User: The target is 2,3,4,5-tetrahydropyridine-2,6-dicarboxylate N-succinyltransferase, from Bacteria.
Target sequence: MTQLQEIIEKAWENRDLLNEEATTTAIRKVVDLLDAGELRVAEPIEGGWQVNEWVKKAVVYISQFKKWKP
Starting binder sequence: SDEREARIDEVAELIEEAFELRGRARPENVRELLEHFANPGNENAHEVLKTYALLLGVDDLEEAVDAKADGEEDADGALARMERALTDYRDSLQ

Predicted structure:
């Protein structure tokens, strides 16, 4: 489990961690990796899609930052 | 149906264009994703499309995806809403 994944998963279980700079830094780094093509939200697999759940969680949080912190 | 397939083609192109307009890598297999979304039984397709809507920041797209998941729209209605949302988004960027 990567450090980014750990931080995001912990914040998913306890939203108070969104007040921590380490959490927001990790979320922004995930977006940077998505922009660079080094991470993907989902990949096609036999019979469906494999979602990177922790990446999805980071995307949910970054979308909330945009709406709540313009 | 031919009408559904034509709309899937259009929505797929609009999604790919939206990512390019945001400076992001184009998602792969979007047409196949929309085929799975339009047909029953593929819960991951809904989740992926919803995540794309969140990445793009297009609220109306997210609402269209949710409307099908909630049973408020059928597949064709949801696809039409997605097309309108993405067209409006593209037009807003001029």
Everything below is computed, structures and outcomes alike: the verdicts reflect predicted interface quality, and no experiment stands behind them.
Trial 1 is R24D. The binder's Arg24 sits in a loop, packed on the target's Asp35 and joined to it by a salt bridge. Better, worse or tie?

Expert: Worse, by prediction, so the starting design remains the parent. No reliable pose emerges for Asp24. The likely reason is charge: the replacement puts a negative side chain where a positive one was paired with Asp35, so attraction probably becomes repulsion.

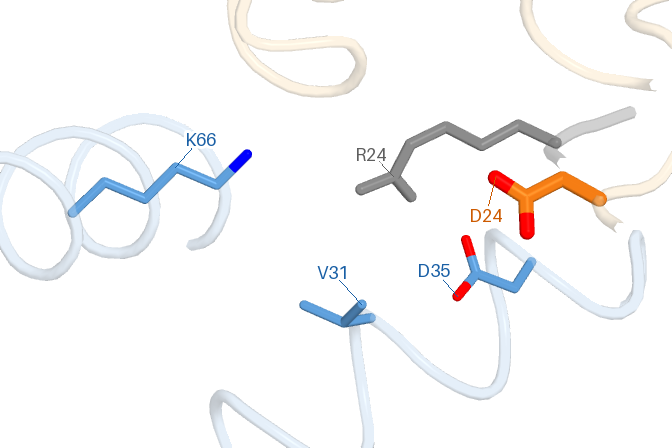
Close-up of R24D, with the old side chain gray, the new one orange, and the target's Val31, Asp35 and Lys66 blue. Each close-up shows one of several predicted models, with close polar atoms joined by dashes; some don't hold up in repeat predictions, and the text doesn't count them.

User: Trial 2 is L33V. Leu33, on the binder's helix 2, packs on the target's Trp49. Claim: the variant and the parent bind about equally. True or false?

Expert: False; the variant is predicted to bind worse, and the parent is unchanged. Val33's position can't be modelled with confidence, so its contacts can't be read. Valine is smaller than leucine, and it probably covers less of the large Trp49 ring.

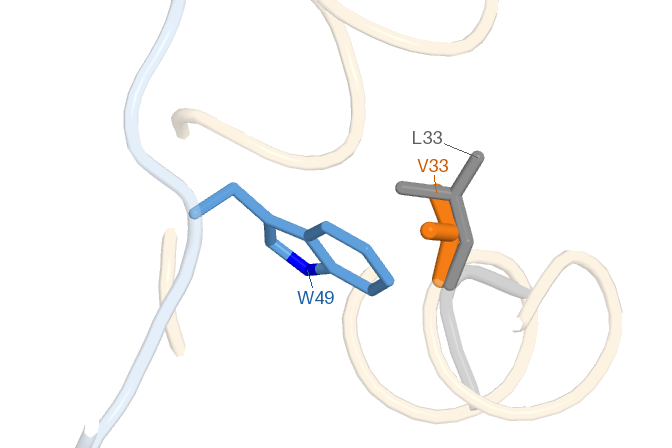
Close-up of L33V, the variant laid onto the earlier design's pose, with the target's Trp49.

User: Trial 3 is H36M. His36, also on helix 2, hydrogen-bonds to the target's Trp49 and packs against it. What outcome for binding would you anticipate?

Expert: Essentially no change is predicted, and the parent stays as it was. Met36 gives up both contacts with Trp49 and rests on the target's Gly48 instead. Perhaps the new nonpolar contact roughly pays for the lost hydrogen bond.

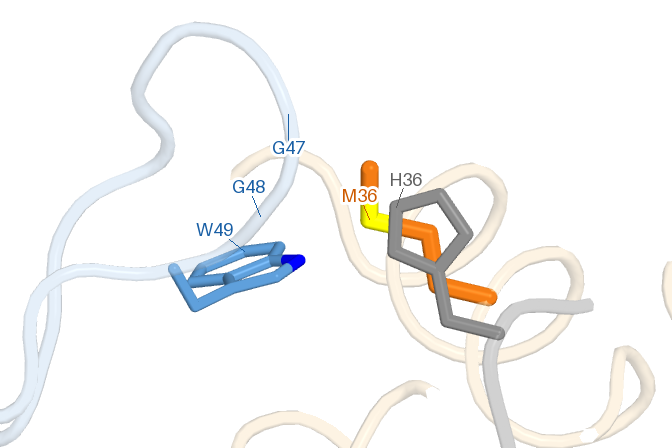
Close-up of H36M, with the target's Gly47, Gly48 and Trp49.

User: Trial 4 is L54I. Leu54 is on the binder's helix 3 and packs on the target's Ser63. Does the replacement strengthen how the binder holds onto the target?

Expert: No, binding is predicted to get weaker, and the parent holds. The model can't place Ile54 with confidence. Leucine and isoleucine match in size and greasiness and differ only in shape, so shape may matter here, but the contacts don't settle it.

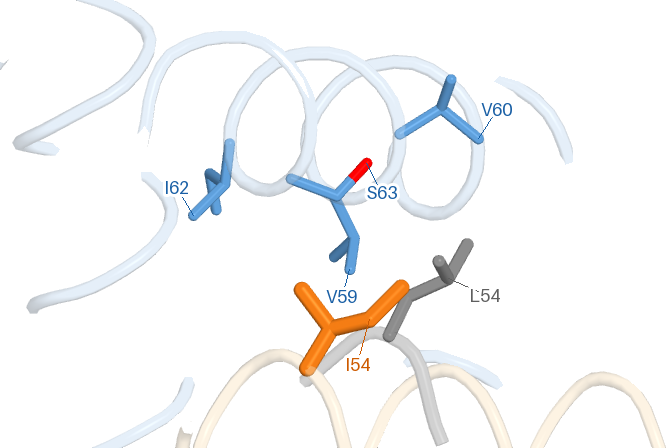
Close-up of L54I, with the target's Val59, Val60, Ile62 and Ser63.

User: Trial 5 is E47V/E62P. Glu47, on helix 3, forms a salt bridge with the target's Lys56 and packs on Val51 and Lys56, though it also lies near the like-charged Glu53. Glu62, on helix 4, has no steady contact with the target. Better, worse or tie?

Expert: Worse, by prediction; the parent is kept. Neither new residue gets a trustworthy pose. Valine has no charge to offer Lys56, which may be part of the cost, but proline can also disturb a helix, and this trial can't separate the two.

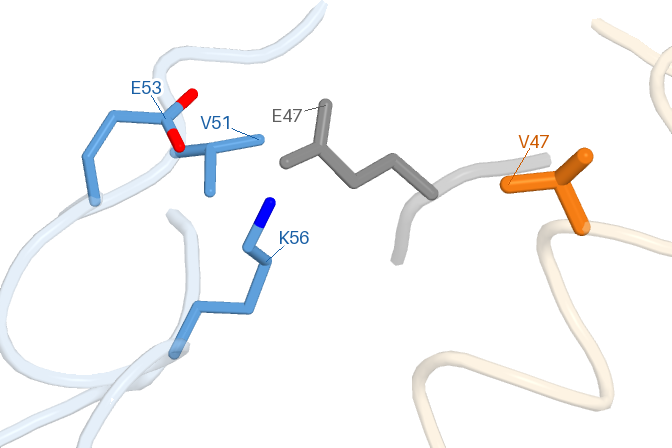
Close-up of E47V, the variant laid onto the earlier design's pose, with the target's Val51, Glu53 and Lys56.

User: Trial 6 is N29D/T51I. Asn29, on helix 2, packs on the target's Trp49. Thr51, on helix 3, packs on Val41 and Val59. Claim: the variant and the parent bind about equally. True or false?

Expert: False; the variant is predicted to bind better, and it becomes the parent. Asp29 still packs on Trp49 and adds a salt bridge with the target's Arg40. Ile51 keeps both valines and also reaches Lys56, while the binder's Val48 now touches Trp49. An added charge pair and a greasier side chain both plausibly help, but their shares can't be told apart.

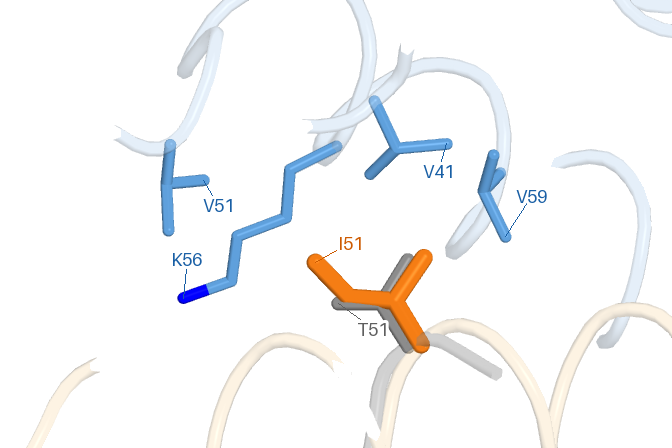
Close-up of T51I, with the target's Val41, Val51, Lys56 and Val59.

User: Trial 7 is D29F. In the new parent, Asp29 pairs with the target's Arg40 and packs on Trp49. What outcome would you anticipate?

Expert: A decline is predicted, so Asp29 stays. Phe29 has no dependable pose. Phenylalanine is aromatic but uncharged, so it can't replace the salt bridge with Arg40, and that is the likeliest loss.

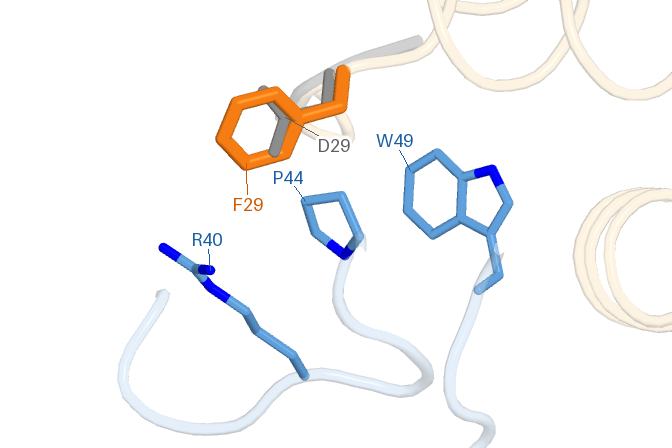
Close-up of D29F, with the target's Arg40, Pro44 and Trp49.

User: Trial 8 is V58N. Val58 lies in a binder loop and has no steady contact with the target. Does the replacement strengthen the binder's hold?

Expert: Yes, it is predicted to strengthen binding by a large margin, and the variant becomes the parent. Yet Asn58 doesn't steadily touch the target either. Elsewhere, contacts are even lost: a backbone-to-backbone hydrogen bond between the binder's Ala25 and the target's Asp35, and the packing of the binder's Asn44 on Val51. The contacts don't explain this gain.

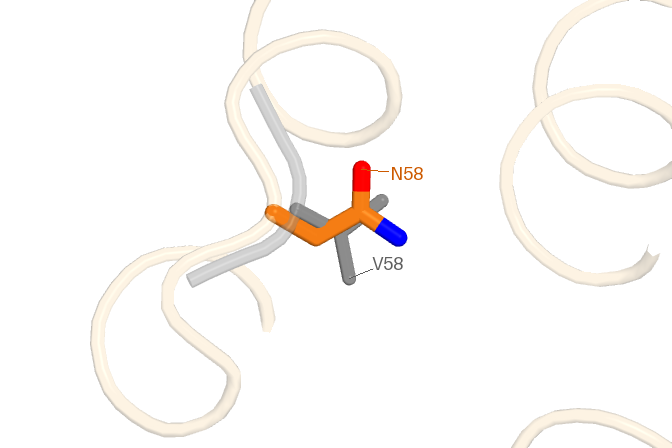
Close-up of V58N, with no target residue close enough to be drawn.

User: Trial 9 is I51K/L54Y. Both residues are on helix 3. Ile51 packs on the target's Val41, Lys56 and Val59, and Leu54 on Val59, Val60 and Ser63. Better, worse or tie?

Expert: Worse, and by a wide margin, according to the prediction; the parent stands. Neither new side chain can be placed reliably. Lys51 would bring a positive charge to a spot lined by two valines and the like-charged Lys56, a probable liability. How much Tyr54 contributes is unknown.

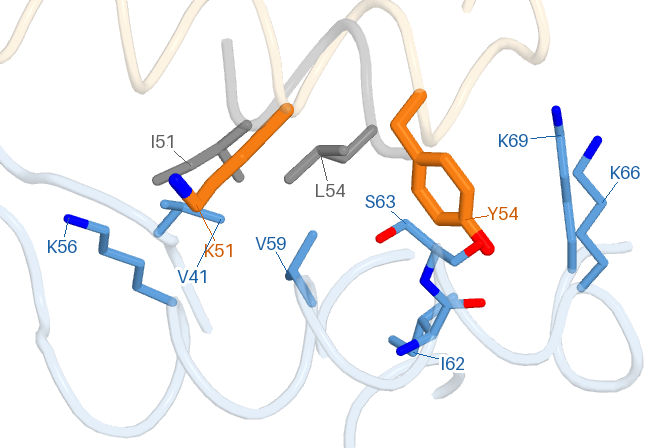
Close-up of I51K/L54Y, with the target's Val41, Lys56, Val59, Ile62, Ser63, Lys66 and Lys69.

User: Trial 10 is N42L/I51A. Asn42, in a loop, hydrogen-bonds to the backbone of the target's Gly47 and packs on Gly48. Ile51 packs on Val41, Lys56 and Val59. Claim: the variant and the parent bind about equally. True or false?

Expert: False; the variant is predicted to bind far worse, and the parent is retained. Leu42 packs on Gly47 and Gly48 but has lost the hydrogen bond. Ala51 still meets both valines but no longer Lys56. Ala25's backbone bond to Asp35 and Asn44's packing on Val51 return, without rescuing the design. Lost polarity at 42 and lost bulk at 51 may both hurt; the trial doesn't divide the blame.

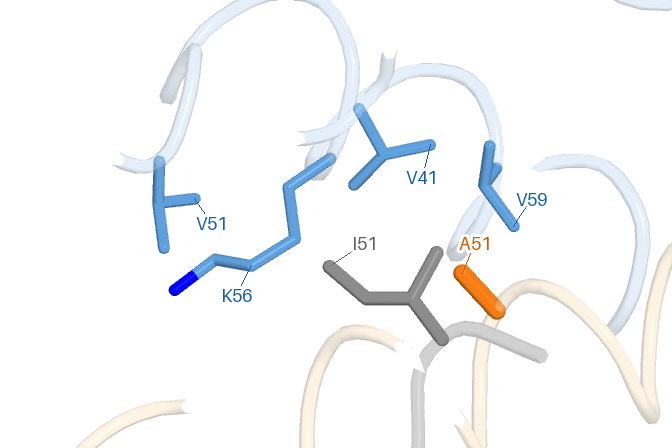
Close-up of I51A, with the target's Val41, Val51, Lys56 and Val59.

User: Trial 11 is L55A. Leu55, on helix 3, packs on the target's Val59, and its backbone hydrogen-bonds to Lys66. What outcome would you anticipate?

Expert: A steep decline is predicted, and the parent doesn't change. Ala55 only grazes Val59, and the binder's whole pose shifts. Leu54 loses Val59 and His36 loses Gly48, while Arg24 picks up Trp68. Alanine is probably too small to fill this nonpolar spot.

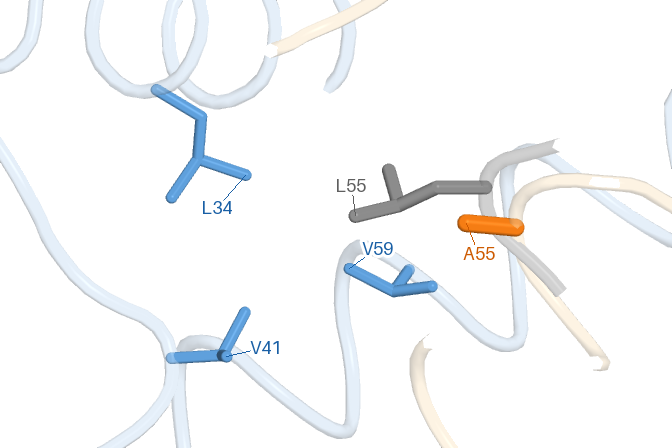
Close-up of L55A, with the target's Leu34, Val41 and Val59.

User: Trial 12 is L33F. Leu33 packs on the target's Trp49. Does the larger aromatic side chain strengthen the hold?

Expert: No, binding is predicted to weaken, and Leu33 is kept. Phe33 still packs on Trp49, but the pose shifts. His36 loses its hydrogen bond to Trp49 and its contact with Gly48, and Val48 loses Ala42. Ala25's backbone bond to Asp35 and Asn44's contact with Val51 come back. The bigger ring may not fit without disturbing its neighbors.

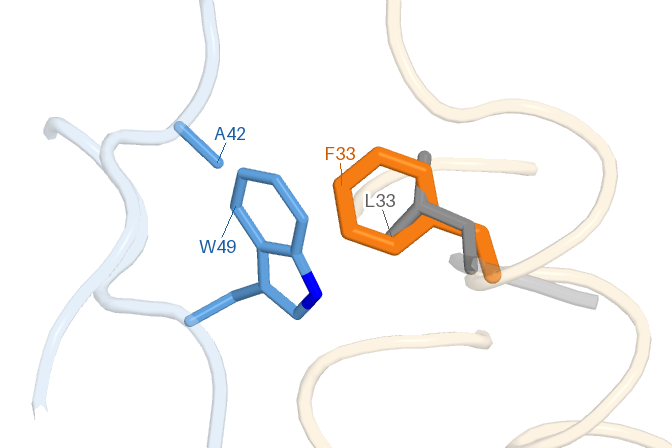
Close-up of L33F, with the target's Ala42 and Trp49.

User: Trial 13 is L55F. Leu55 packs on the target's Val59, with its backbone hydrogen-bonded to Lys66. Better, worse or tie?

Expert: Better, by prediction, and this variant is the new parent. Phe55 packs on Val31, Leu34, Val59 and Trp68, though the backbone bond to Lys66 is gone. Arg24 trades its packing on Asp35 for a backbone hydrogen bond to it. A large aromatic side chain probably suits this nonpolar patch because it can cover more of it.

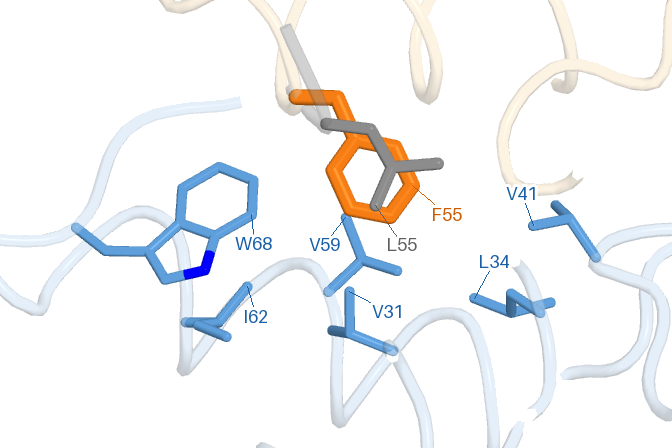
Close-up of L55F, with the target's Val31, Leu34, Val41, Val59, Ile62 and Trp68.

User: Trial 14 is L54I again, now beside Phe55. Leu54 packs on the target's Ser63. Claim: the variant and the parent bind about equally. True or false?

Expert: False; the variant is predicted to bind far worse, and the parent stays put. Ile54 makes only marginal contact with Val59 and Ser63. Arg22 no longer packs on Asp35, and Arg24 loses its backbone bond there. Glu28 gains a salt bridge with the target's Arg40, which doesn't compensate. As before, size and polarity can't be the cause, so the side chain's shape is the remaining suspect.

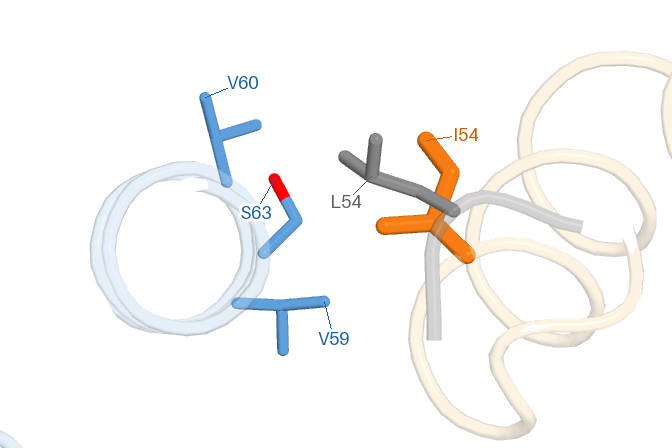
Close-up of L54I beside Phe55, with the target's Val59, Val60 and Ser63.

User: Trial 15 is H36S. His36 packs on the target's Gly48 and Trp49 and hydrogen-bonds to Trp49. What outcome would you anticipate?

Expert: An improvement is predicted, and the variant takes over as the parent. Ser36 gives up the packing but keeps the hydrogen bond to Trp49, and Phe55's backbone gains one to Trp68. A small polar side chain seems to be enough here, perhaps because the bond matters more than the bulk.

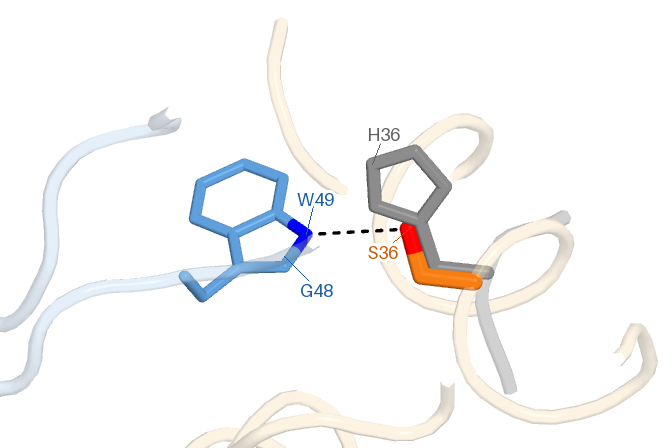
Close-up of H36S, with the target's Gly48 and Trp49.

User: Trial 16 is E47A. Glu47 packs on the target's Val51 and forms a salt bridge with Lys56, with Glu53's like charge nearby. Does removing the charge strengthen the hold?

Expert: No, binding is predicted to become much weaker, so the parent keeps Glu47. Ala47 has no steady contact with the target. Arg22's hydrogen bond to the backbone of Pro70 and Arg24's backbone bond to Asp35 also disappear, while Glu28 gains a salt bridge with Arg40. Losing the charge partner for Lys56 is the likeliest cost, apparently outweighing any relief from Glu53.

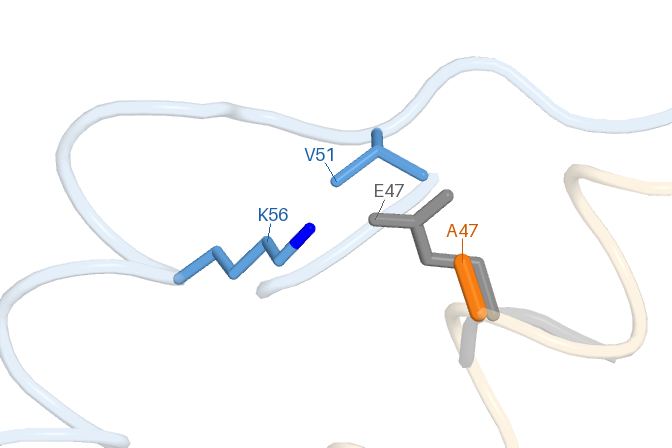
Close-up of E47A, with the target's Val51 and Lys56.

User: Trial 17 is E32Y. Glu32, on helix 2, packs on the target's Trp49. Better, worse or tie?

Expert: Worse, by a large predicted margin, and the parent is unchanged. Tyr32 packs on Trp49 and Pro44, and nearby loop residues gain contacts too: Gly23's backbone bonds to Asp35's, Arg24 packs on Asp35, and Arg26 hydrogen-bonds to the backbone of Gly37. Against that, the backbone bonds from Arg24 to Asp35 and from Phe55 to Trp68 are lost. This tally doesn't explain so large a drop.

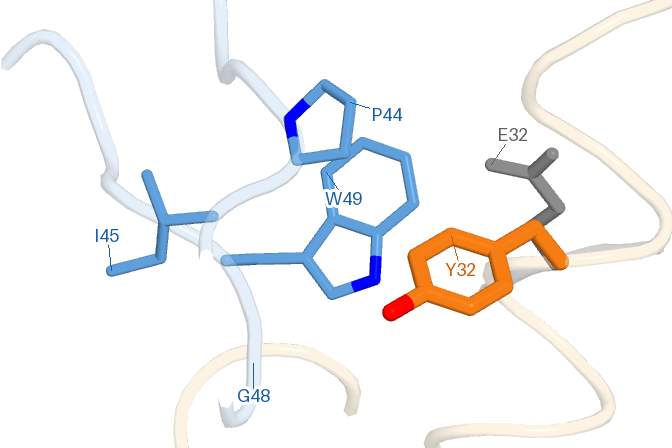
Close-up of E32Y, with the target's Pro44, Ile45, Gly48 and Trp49.

User: Which design ends as the best?

Expert: The parent from trial 15, which carries N29D, H36S, T51I, L55F and V58N. It is predicted to bind far better than the starting design.
Final binder sequence: SDEREARIDEVAELIEEAFELRGRARPEDVRELLESFANPGNENAHEVLKIYALFLGNDDLEEAVDAKADGEEDADGALARMERALTDYRDSLQ

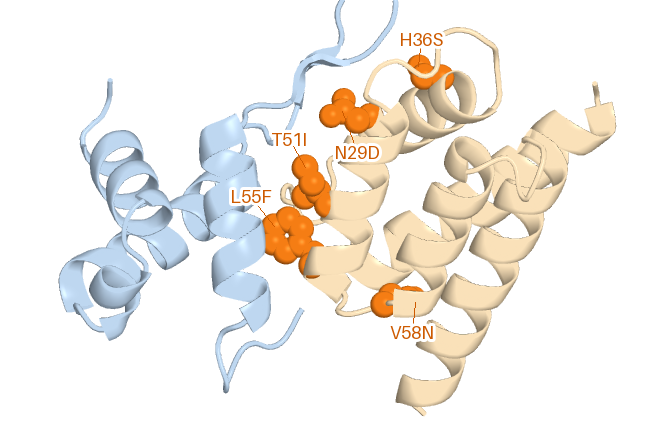
The whole final complex, target pale blue and binder pale orange, with the side chains that differ from the start as orange spheres.

User: What does this target want from a binder?

Expert: The predictions favor a greasy center with charges matched around it. On helix 3, position 55 wants a large aromatic side chain against Val31, Val59 and Trp68: phenylalanine beats leucine, and alanine does badly. Position 54 wants leucine, since isoleucine fails twice. Position 51 appears to want a bulky nonpolar residue against Val41 and Val59, though every replacement there came with another.

Around that center, the predictions favor Arg24 facing Asp35, Glu47 facing Lys56 and Asp29 facing Arg40. Aspartate's gain at 29 came alongside T51I, but phenylalanine there did worse on its own.

Against Trp49, they favor leucine at 33, over both smaller valine and larger phenylalanine, and glutamate at 32 over tyrosine. At 36, small, polar serine is preferred, while methionine merely matched histidine. Asn42 is worth keeping, with some doubt, because its only replacement was paired with another.

What to avoid is a like charge facing Asp35, the loss of Glu47's charge, and a shrunken side chain at 55. Extra contacts alone are no guide, as E32Y shows. Asparagine at 58 is favored too, for reasons the contacts leave open.